Design review of a minibinder against a HicA family toxin

The starting design is a helical minibinder of 93 residues that rests its first two helices against the strands of its target, a HicA family toxin from a type II toxin-antitoxin system. Every structure and every change in binding described here comes from computation, not measurement.

Target sequence: MKIPRNIIGSQLATLLEVYGYKVTRQIGSHIRLTTQKNGDHHITIPLHKAIHIGTLNNILKAISDHLEIDKETLVDELFSAR

Starting binder sequence: QLTREELVERLRGELREVSDEELIAFGALAMETEGGNPPASKPALERARRAEREFRALLASGRATREQLIDVVAERLAATEPPSYSDEEYRRR

This is the structural model for those sequences.
């Protein structure tokens, strides 16, 4: 259940592939991730920088709301064994 | 190494290829980014949503051209890049 404090955007993007998120646009050092799982959803993150923990929490809540899964379950799936 | 001006020009070129919705999304990020990160606080999220609505309205009304918004967004995104951002790092995508 522990959310990482210093995950790099590229690492997060890789982890989110299990939920169908793929890079659909890159502008400079920022990428747009898109999933079609449970409908279209987009997130924009820095590619080469650590994601601030508050920002990461907001992103994870948005993803859990979109996928209609429990946020704690999402966190466990993404970070517990990786 | 890219100068700031060269980086801005490359970002303009990339932004010309995106949809209006993509331009609006990157624009809202550029205006309300927090140290290169999307906004974390509730007030910053609200400002980002306002920026998104403003960009959308400007395009829909014709009060700003796509190129004018691209210029603004490119300048702001260039400011978030590290000073040593290399041409090779930029091309690796």
């Amino acid at each position: 259940m522990k959310i990482p404090r210093n995950i790099i955007g590229s690492q997060l993007a890789t982890l989110l592939e299990v939920y169908g998120y793929k890079v659909t646009r890159q502008i400079g050092s920022h990428i747009r991730l898109t999933t079609q799982k449970n409908g279209d959803h987009h997130i924009t993150i820095p590619l080469h920088k650590a994601i601030h923990i508050g920002t990461l929490n907001n992103i994870l809540k948005a993803i859990s709301d979109h996928l209609e899964i429990d946020k704690e379950t999402l966190v466990d799936e993404l970070f517990s064994a990786r | 190494q890219l100068t700031r001006e060269e980086l801005v020009e490359r970002l303009r070129g990339e932004l010309r290829e995106v949809s209006d919705e993509e331009l609006i999304a990157f624009g809202a990020l550029a205006m309300e980014t927090e140290g290169g990160n999307p906004p974390a606080s509730k007030p910053a999220l609200e400002r980002a949503r306002r920026a998104e609505r403003e960009f959308r309205a400007l395009l829909a009304s014709g009060r700003a051209t796509r190129e004018q918004l691209i210029d603004v967004v490119a300048e702001r995104l260039a400011a978030t890049e590290p000073p040593s951002y290399s041409d090779e790092e930029y091309r690796r995508r």

Binder residues Leu11, Leu15 and Val18 gather around target Ile27, while the binder's Phe26 lies across the neighbouring strand surface and its Glu22 pairs with target Arg25. The binder loop after helix 2 reaches target His52 and Thr55, and helix 4 meets target Ser29 and Lys49. Each variant is built on the incumbent, the best design so far. Residues below belong to the binder unless marked as the target's.

L15R/F26I/A40L changes Leu15, which touches target Ile27; Phe26, which spans target Arg25, Ile27, His30, Arg32 and Thr44; and loop residue Ala40, which meets target Gly54 and Asn58. The call is that predicted binding is sharply down. No reliable pose emerges. Adding charge and removing a ring could both spoil the packing around target Ile27, though their effects cannot be separated.

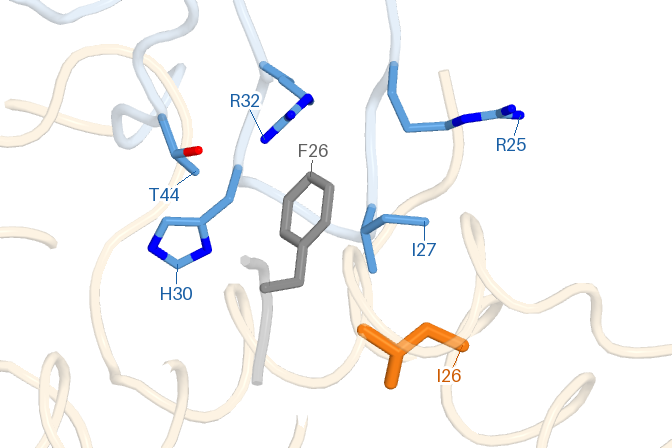
F26I beside target Arg25, Ile27, His30, Arg32 and Thr44, with the old side chain gray, the new one orange and target residues blue. The close-ups each come from a single predicted structure, whose polar contacts are dashed; the description keeps to bonds found in a majority of the models.

V18Q replaces the loop valine resting against target Arg25 and Ile27. In this variant, the modelled interaction is greatly weakened, and the binder's placement becomes uncertain. A compact, nonpolar side chain probably fits this edge of the hydrophobic cluster better than a long, polar one.

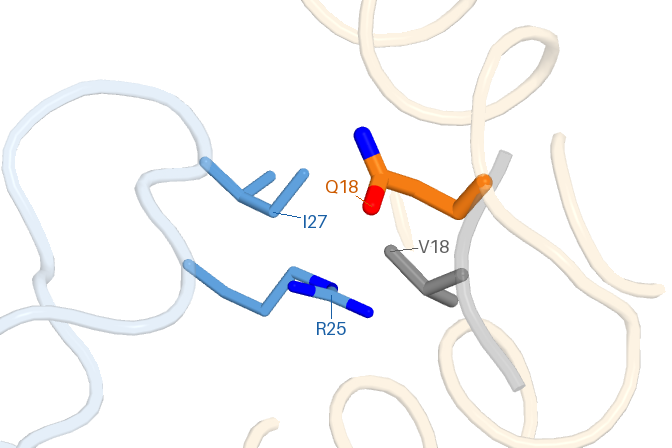
V18Q with target Arg25 and Ile27.

A25S/F26M/L29A alters helix 2 at Ala25, which grazes target Arg32, at the broadly contacting Phe26, and at Leu29, which lies against target His30 and Thr44. Its predicted effect is to reduce binding severely, with no dependable complex. Losing both the ring and the leucine's bulk may leave the target's strands poorly covered.

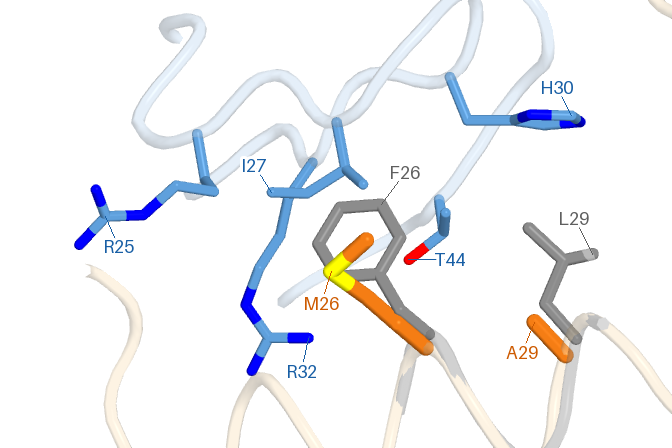
F26M and L29A with target Arg25, Ile27, His30, Arg32 and Thr44.

E14V/A40L/R93L replaces Glu14 in helix 1, which hydrogen-bonds to the backbone of target Gly28, along with Ala40 beside target Gly54 and Arg93, which has no lasting contact. Against the incumbent, the variant is predicted to bind far more weakly. Its pose is unresolved. Valine cannot make the glutamate's hydrogen bond, and leucine may crowd position 40, so either could contribute.

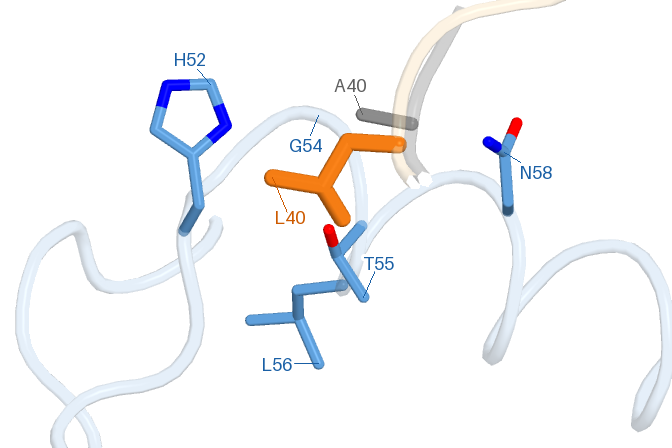
A40L with target His52, Gly54, Thr55, Leu56 and Asn58.

L11F/E22D/F26M involves Leu11 on target Ile27, Glu22 against target Arg25 and Arg32, and the central Phe26. Swap these in and the design ends up a much weaker binder in the model, with no settled position. Aspartate keeps the charge but may fall short of the salt bridge, while the other replacements reshape the hydrophobic cluster.

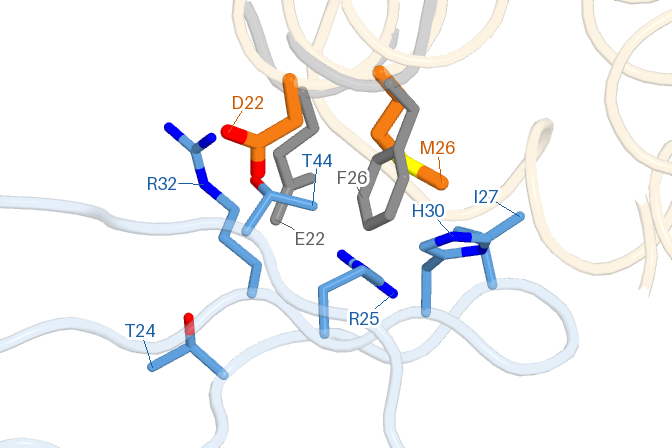
F26M and E22D with target Arg25, Ile27, His30, Arg32 and Thr44.

L11H/E14N/E81R changes the partners of one target turn: Leu11 at target Ile27, Glu14 at target Gly28, and Glu81, which hydrogen-bonds to the side chain and backbone of target Ser29. Once these are made, the binder is expected to grip far more loosely than the incumbent. No clear pose results. Removing both carboxylates plausibly deprives the turn of good hydrogen-bond acceptors.

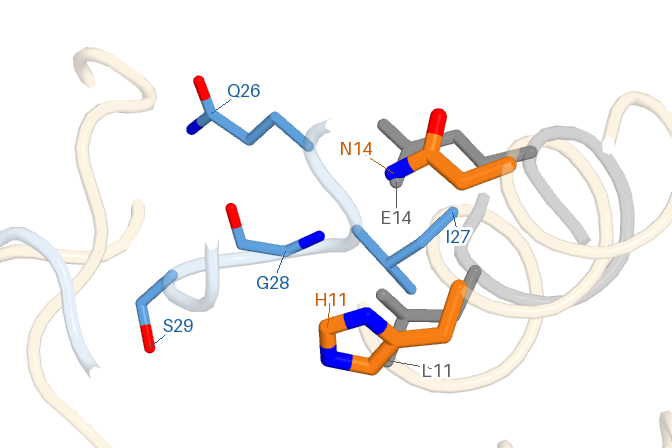
E14N and L11H with target Gln26, Ile27, Gly28 and Ser29.

E14F/E17D/N37D alters Glu14 at target Gly28, Glu17 at the fringe of target Arg25, and Asn37, which bonds to the backbone of target Ala50 and His52. Here the computed call is a steep drop in binding. The complex is too uncertain to inspect, but disturbed hydrogen bonding from helix 1 or the loop could be responsible.

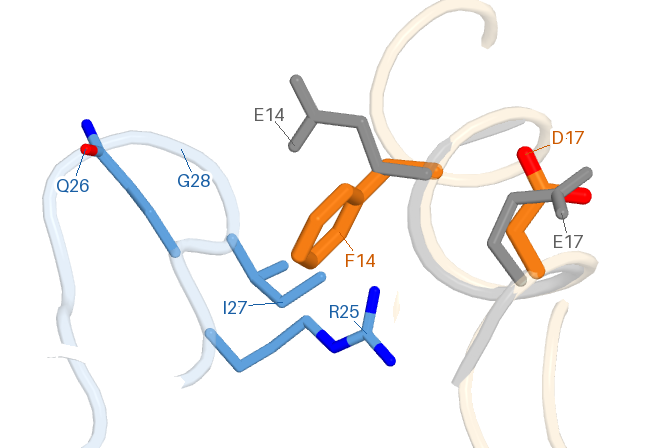
E14F and E17D with target Arg25, Gln26, Ile27 and Gly28.

E14F alone isolates the glutamate that bonds to target Gly28. The predicted interaction is much weakened, again without a trustworthy pose. Phenylalanine offers the backbone no comparable acceptor. A need for glutamate's reach and charge would also fit the valine and asparagine variants, although those carry other replacements.

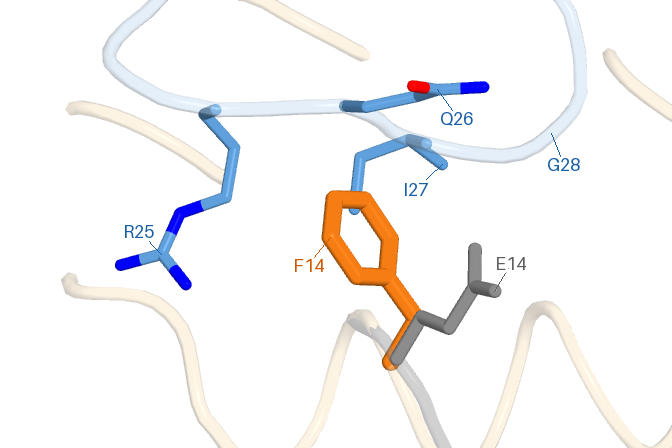
E14F with target Arg25, Gln26, Ile27 and Gly28.

L29Q puts an amide in place of the helix 2 leucine lying on target His30 and Thr44. What this does to predicted binding is improve it greatly. Gln29 still sits against target Thr44 and adds a hydrogen bond to its backbone. The likely advantage is that glutamine satisfies an exposed polar group on the strand, which leucine can only cover. L29Q is carried forward in the new incumbent.

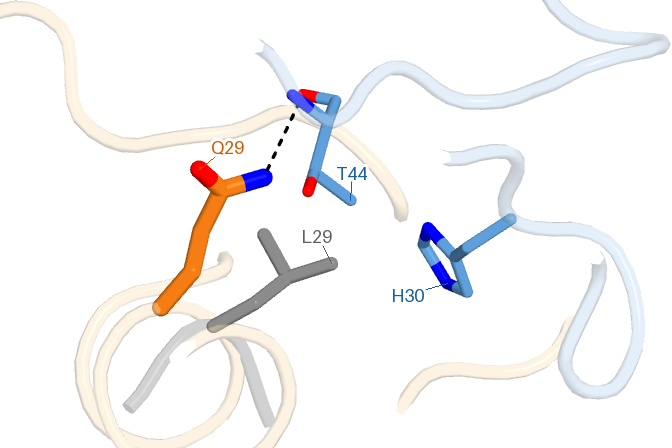
L29Q with target His30 and Thr44.

Q1H/A25L/P83V changes Ala25, at the margin of target Arg32, and two loop residues with no regular target partner. Compared with the incumbent, the variant is computed to bind far more weakly, and it cannot be placed reliably. Leucine may be too bulky at position 25, though losing Pro83 could also loosen the binder's tail.

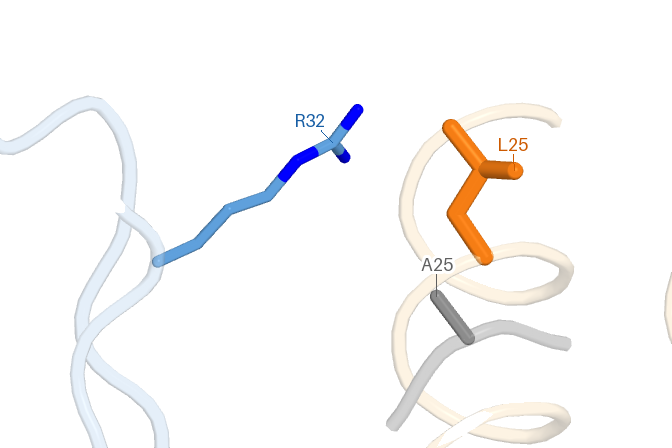
A25L with target Arg32.

E46P/L59A/P82D replaces Glu46 and Leu59 in helix 3, neither in sustained contact with the target, and Pro82, which brushes target Ser29. With these swapped in, the design ends up a stronger predicted binder. None of the new side chains holds the target, but the pose shifts. Glu14 gains packing with target Ile27, Phe26 with target Ile31, and Gln29 with target His30. Meanwhile Glu22 loses its packing with target Arg25, and the hydrogen bonds from Gln29 and Asn37 to the backbone of target Thr44 and Ala50, respectively, disappear. The benefit seems indirect and cannot be assigned to one replacement. All three join L29Q in the incumbent.

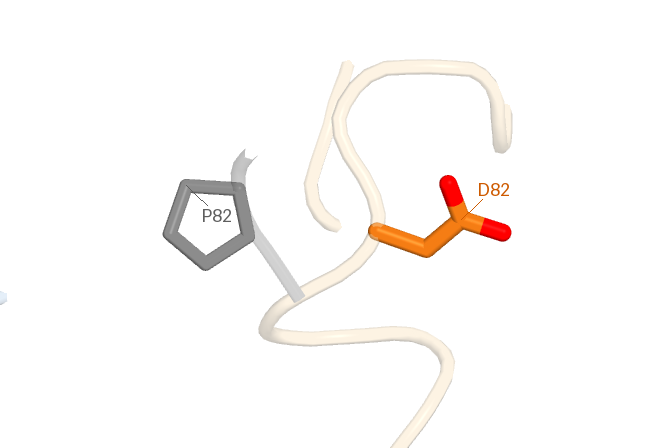
P82D, with no target residue near enough to be drawn.

E81P replaces the helix 4 glutamate that hydrogen-bonds to target Ser29. Once it is made, the binder is expected to hold the target much more loosely. No convincing pose remains. Proline lacks the carboxylate and may also distort the end of the helix.

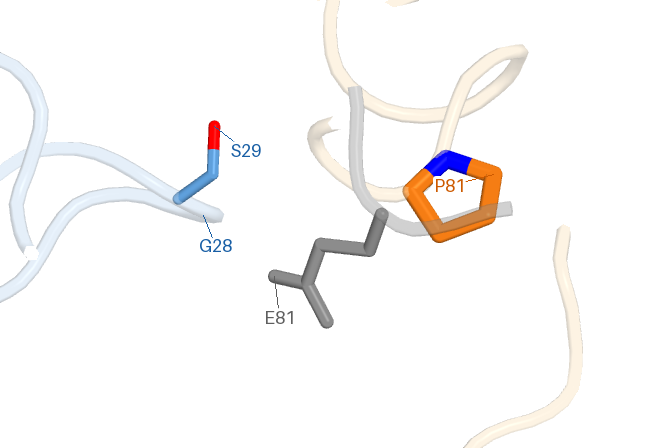
E81P with target Gly28 and Ser29.

R50S/V73I/P83V changes residues in helix 3, helix 4 and the tail, none with a persistent target contact. The prediction puts binding far down. The new residues also stay clear, yet Thr33, Glu34 and Gly35 lose contacts with target Lys49. An indirect disturbance of that loop is possible, but the contacts do not show how it would arise.

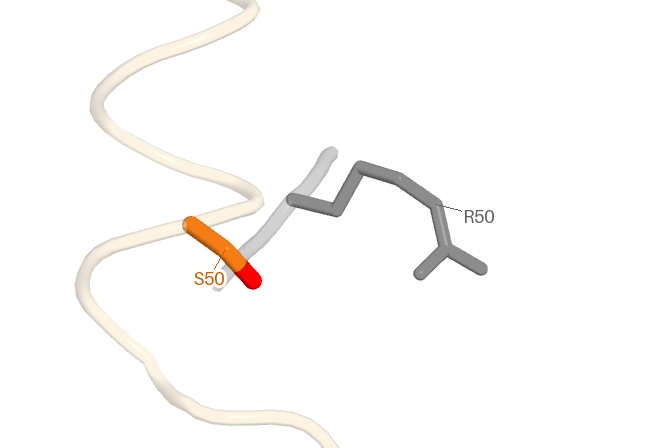
R50S, with no target residue within drawing distance.

E17R/Q29L/D82K reverses the charges of Glu17, near target Arg25, and the noncontacting Asp82, and restores leucine where Gln29 lies on target His30, Thr44, Ile45 and Pro46. In this variant, the computed interaction is greatly weakened. Leu29 keeps the same neighbours and Thr80 gains packing with target Lys49, but Thr33 leaves target His30 and Glu14 leaves target Ile27. The result fits the earlier preference for glutamine, although added positive charge near a basic surface may also count.

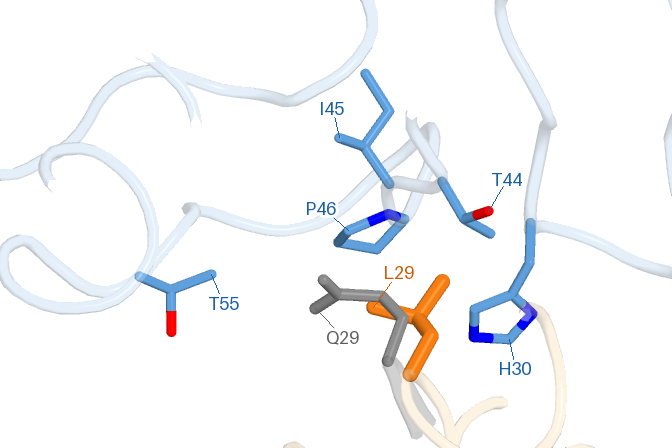
Q29L with target His30, Thr44, Ile45, Pro46 and Thr55.

A25L by itself enlarges the alanine that skims target Arg32 and Thr44. Its modelled effect is to reduce binding sharply. Leucine makes only glancing contact with target His42 and Thr44. Despite some new packing elsewhere, Glu21 loses its salt bridge to target Arg32, Val18 comes off target Ile27, and Gly35 loses its bond to target Lys49. The extra bulk probably nudges helix 2 out of position.

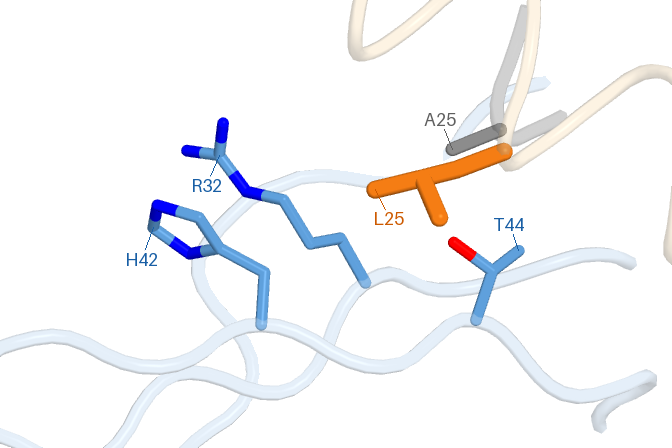
A25L with target Arg32, His42 and Thr44.

Q29W/G36W/L77S changes Gln29 on the target's strands, Gly36 at the edge of target Lys49, and Leu77 in helix 4, which leans on target His30. Set against the incumbent, the variant is predicted to bind much more weakly and has no well-defined pose. Two tryptophans may overfill the space, while serine gives up leucine's packing surface.

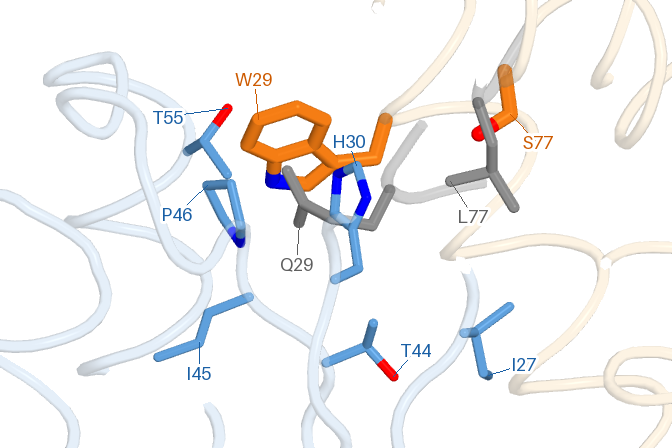
Q29W and L77S with target Ile27, His30, Thr44, Ile45, Pro46 and Thr55.

T33V exchanges a hydroxyl for a methyl in the loop threonine that hydrogen-bonds to target His30 and touches target Pro46 and Lys49. Swap it in and the result is a far weaker predicted binder. Valine rests on target Pro46 and Thr55, Gln29 loses target His30, and the backbone bonds from Glu34 and Gly35 to target Lys49 vanish. Because the two side chains are so close in size, the hydroxyl is probably what holds this loop in register.

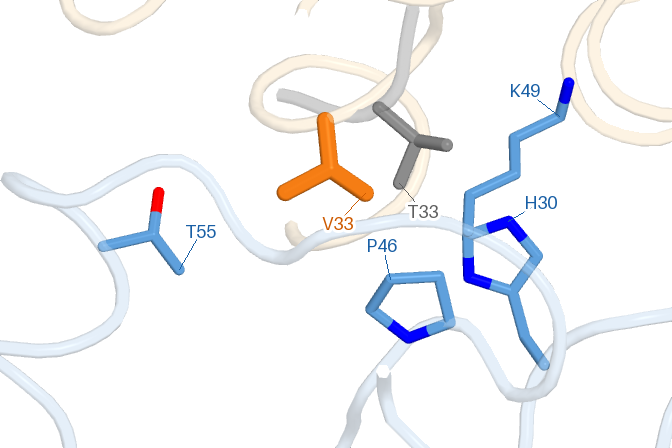
T33V with target His30, Pro46, Lys49 and Thr55.

E22G removes the helix 2 side chain that forms a salt bridge with target Arg25 and lies against target Arg32. With this change, the binder is expected to grip far more loosely. Glycine scarcely reaches target Arg32, and Gly35 loses its bond to target Lys49. The missing charge pair is a likely cause, perhaps compounded by glycine's weak tendency to form a helix.

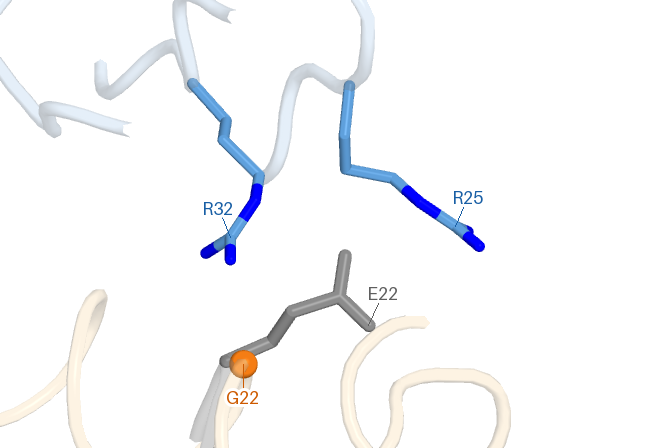
E22G with target Arg25 and Arg32.

V18S/A25N/Q29T alters Val18 on target Arg25 and Ile27, Ala25 near target Arg32 and Thr44, and Gln29 across target His30 and Thr44 to Pro46. The call is that modelled binding is down by a wide margin. The pose shifts, with Ser18 and the Glu14 backbone bonding to target Arg25, Asn25 finding no stable partner, and Thr29 reaching only target Thr44. Bonds from Glu32 to target Thr55 and from Glu34 and Gly35 to target Lys49 are lost. The new hydrogen bonds apparently cannot repay these losses and the reduced packing.

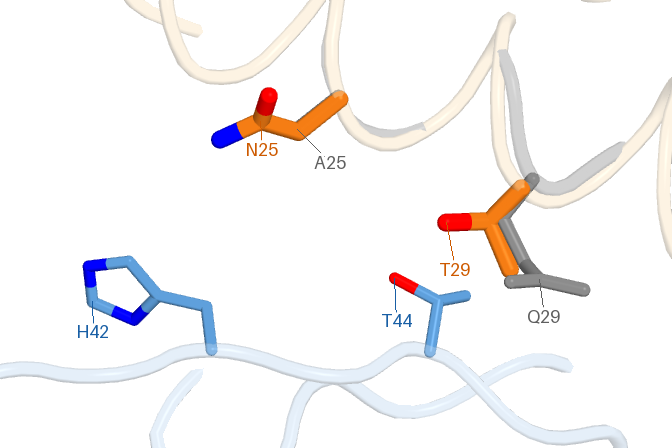
Q29T and A25N with target His42 and Thr44.

The best design overall is L29Q/E46P/L59A/P82D, which is predicted to bind far better than the start and has a confidently modelled interface.

Final binder sequence: QLTREELVERLRGELREVSDEELIAFGAQAMETEGGNPPASKPALPRARRAEREFRALAASGRATREQLIDVVAERLAATEDPSYSDEEYRRR

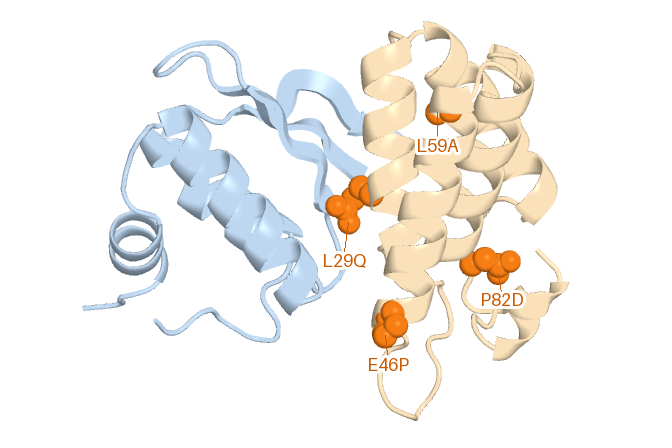
The whole final complex, with the target pale blue, the binder pale orange and side chains that differ from the start as orange spheres.

The predictions favor a binder that surrounds target Ile27 with nonpolar side chains at 11, 15 and 18 and spreads Phe26 across the strands. Of these, only Val18 is tested alone, so the case for the others rests on contacts and combined replacements. Around that core they favor polar groups of suitable reach: Glu14 for the backbone of target Gly28, Glu22 for target Arg25, Glu81 for target Ser29, and the Thr33 hydroxyl for target His30. Position 29 does best with glutamine among the residues tried, even though its bond to the target backbone does not survive the shift in pose.

They also favor keeping position 25 small and the backbone of Glu34 and Gly35 against target Lys49, an attachment that frays in several variants predicted to bind more weakly. The changes to avoid are added bulk at 25, polarity in the hydrophobic cluster, loss of the anchoring glutamates or the threonine hydroxyl, and probably positive charge near the target's arginines. Replacements away from the interface can move predicted binding in either direction, so they need the same scrutiny as the contacts themselves.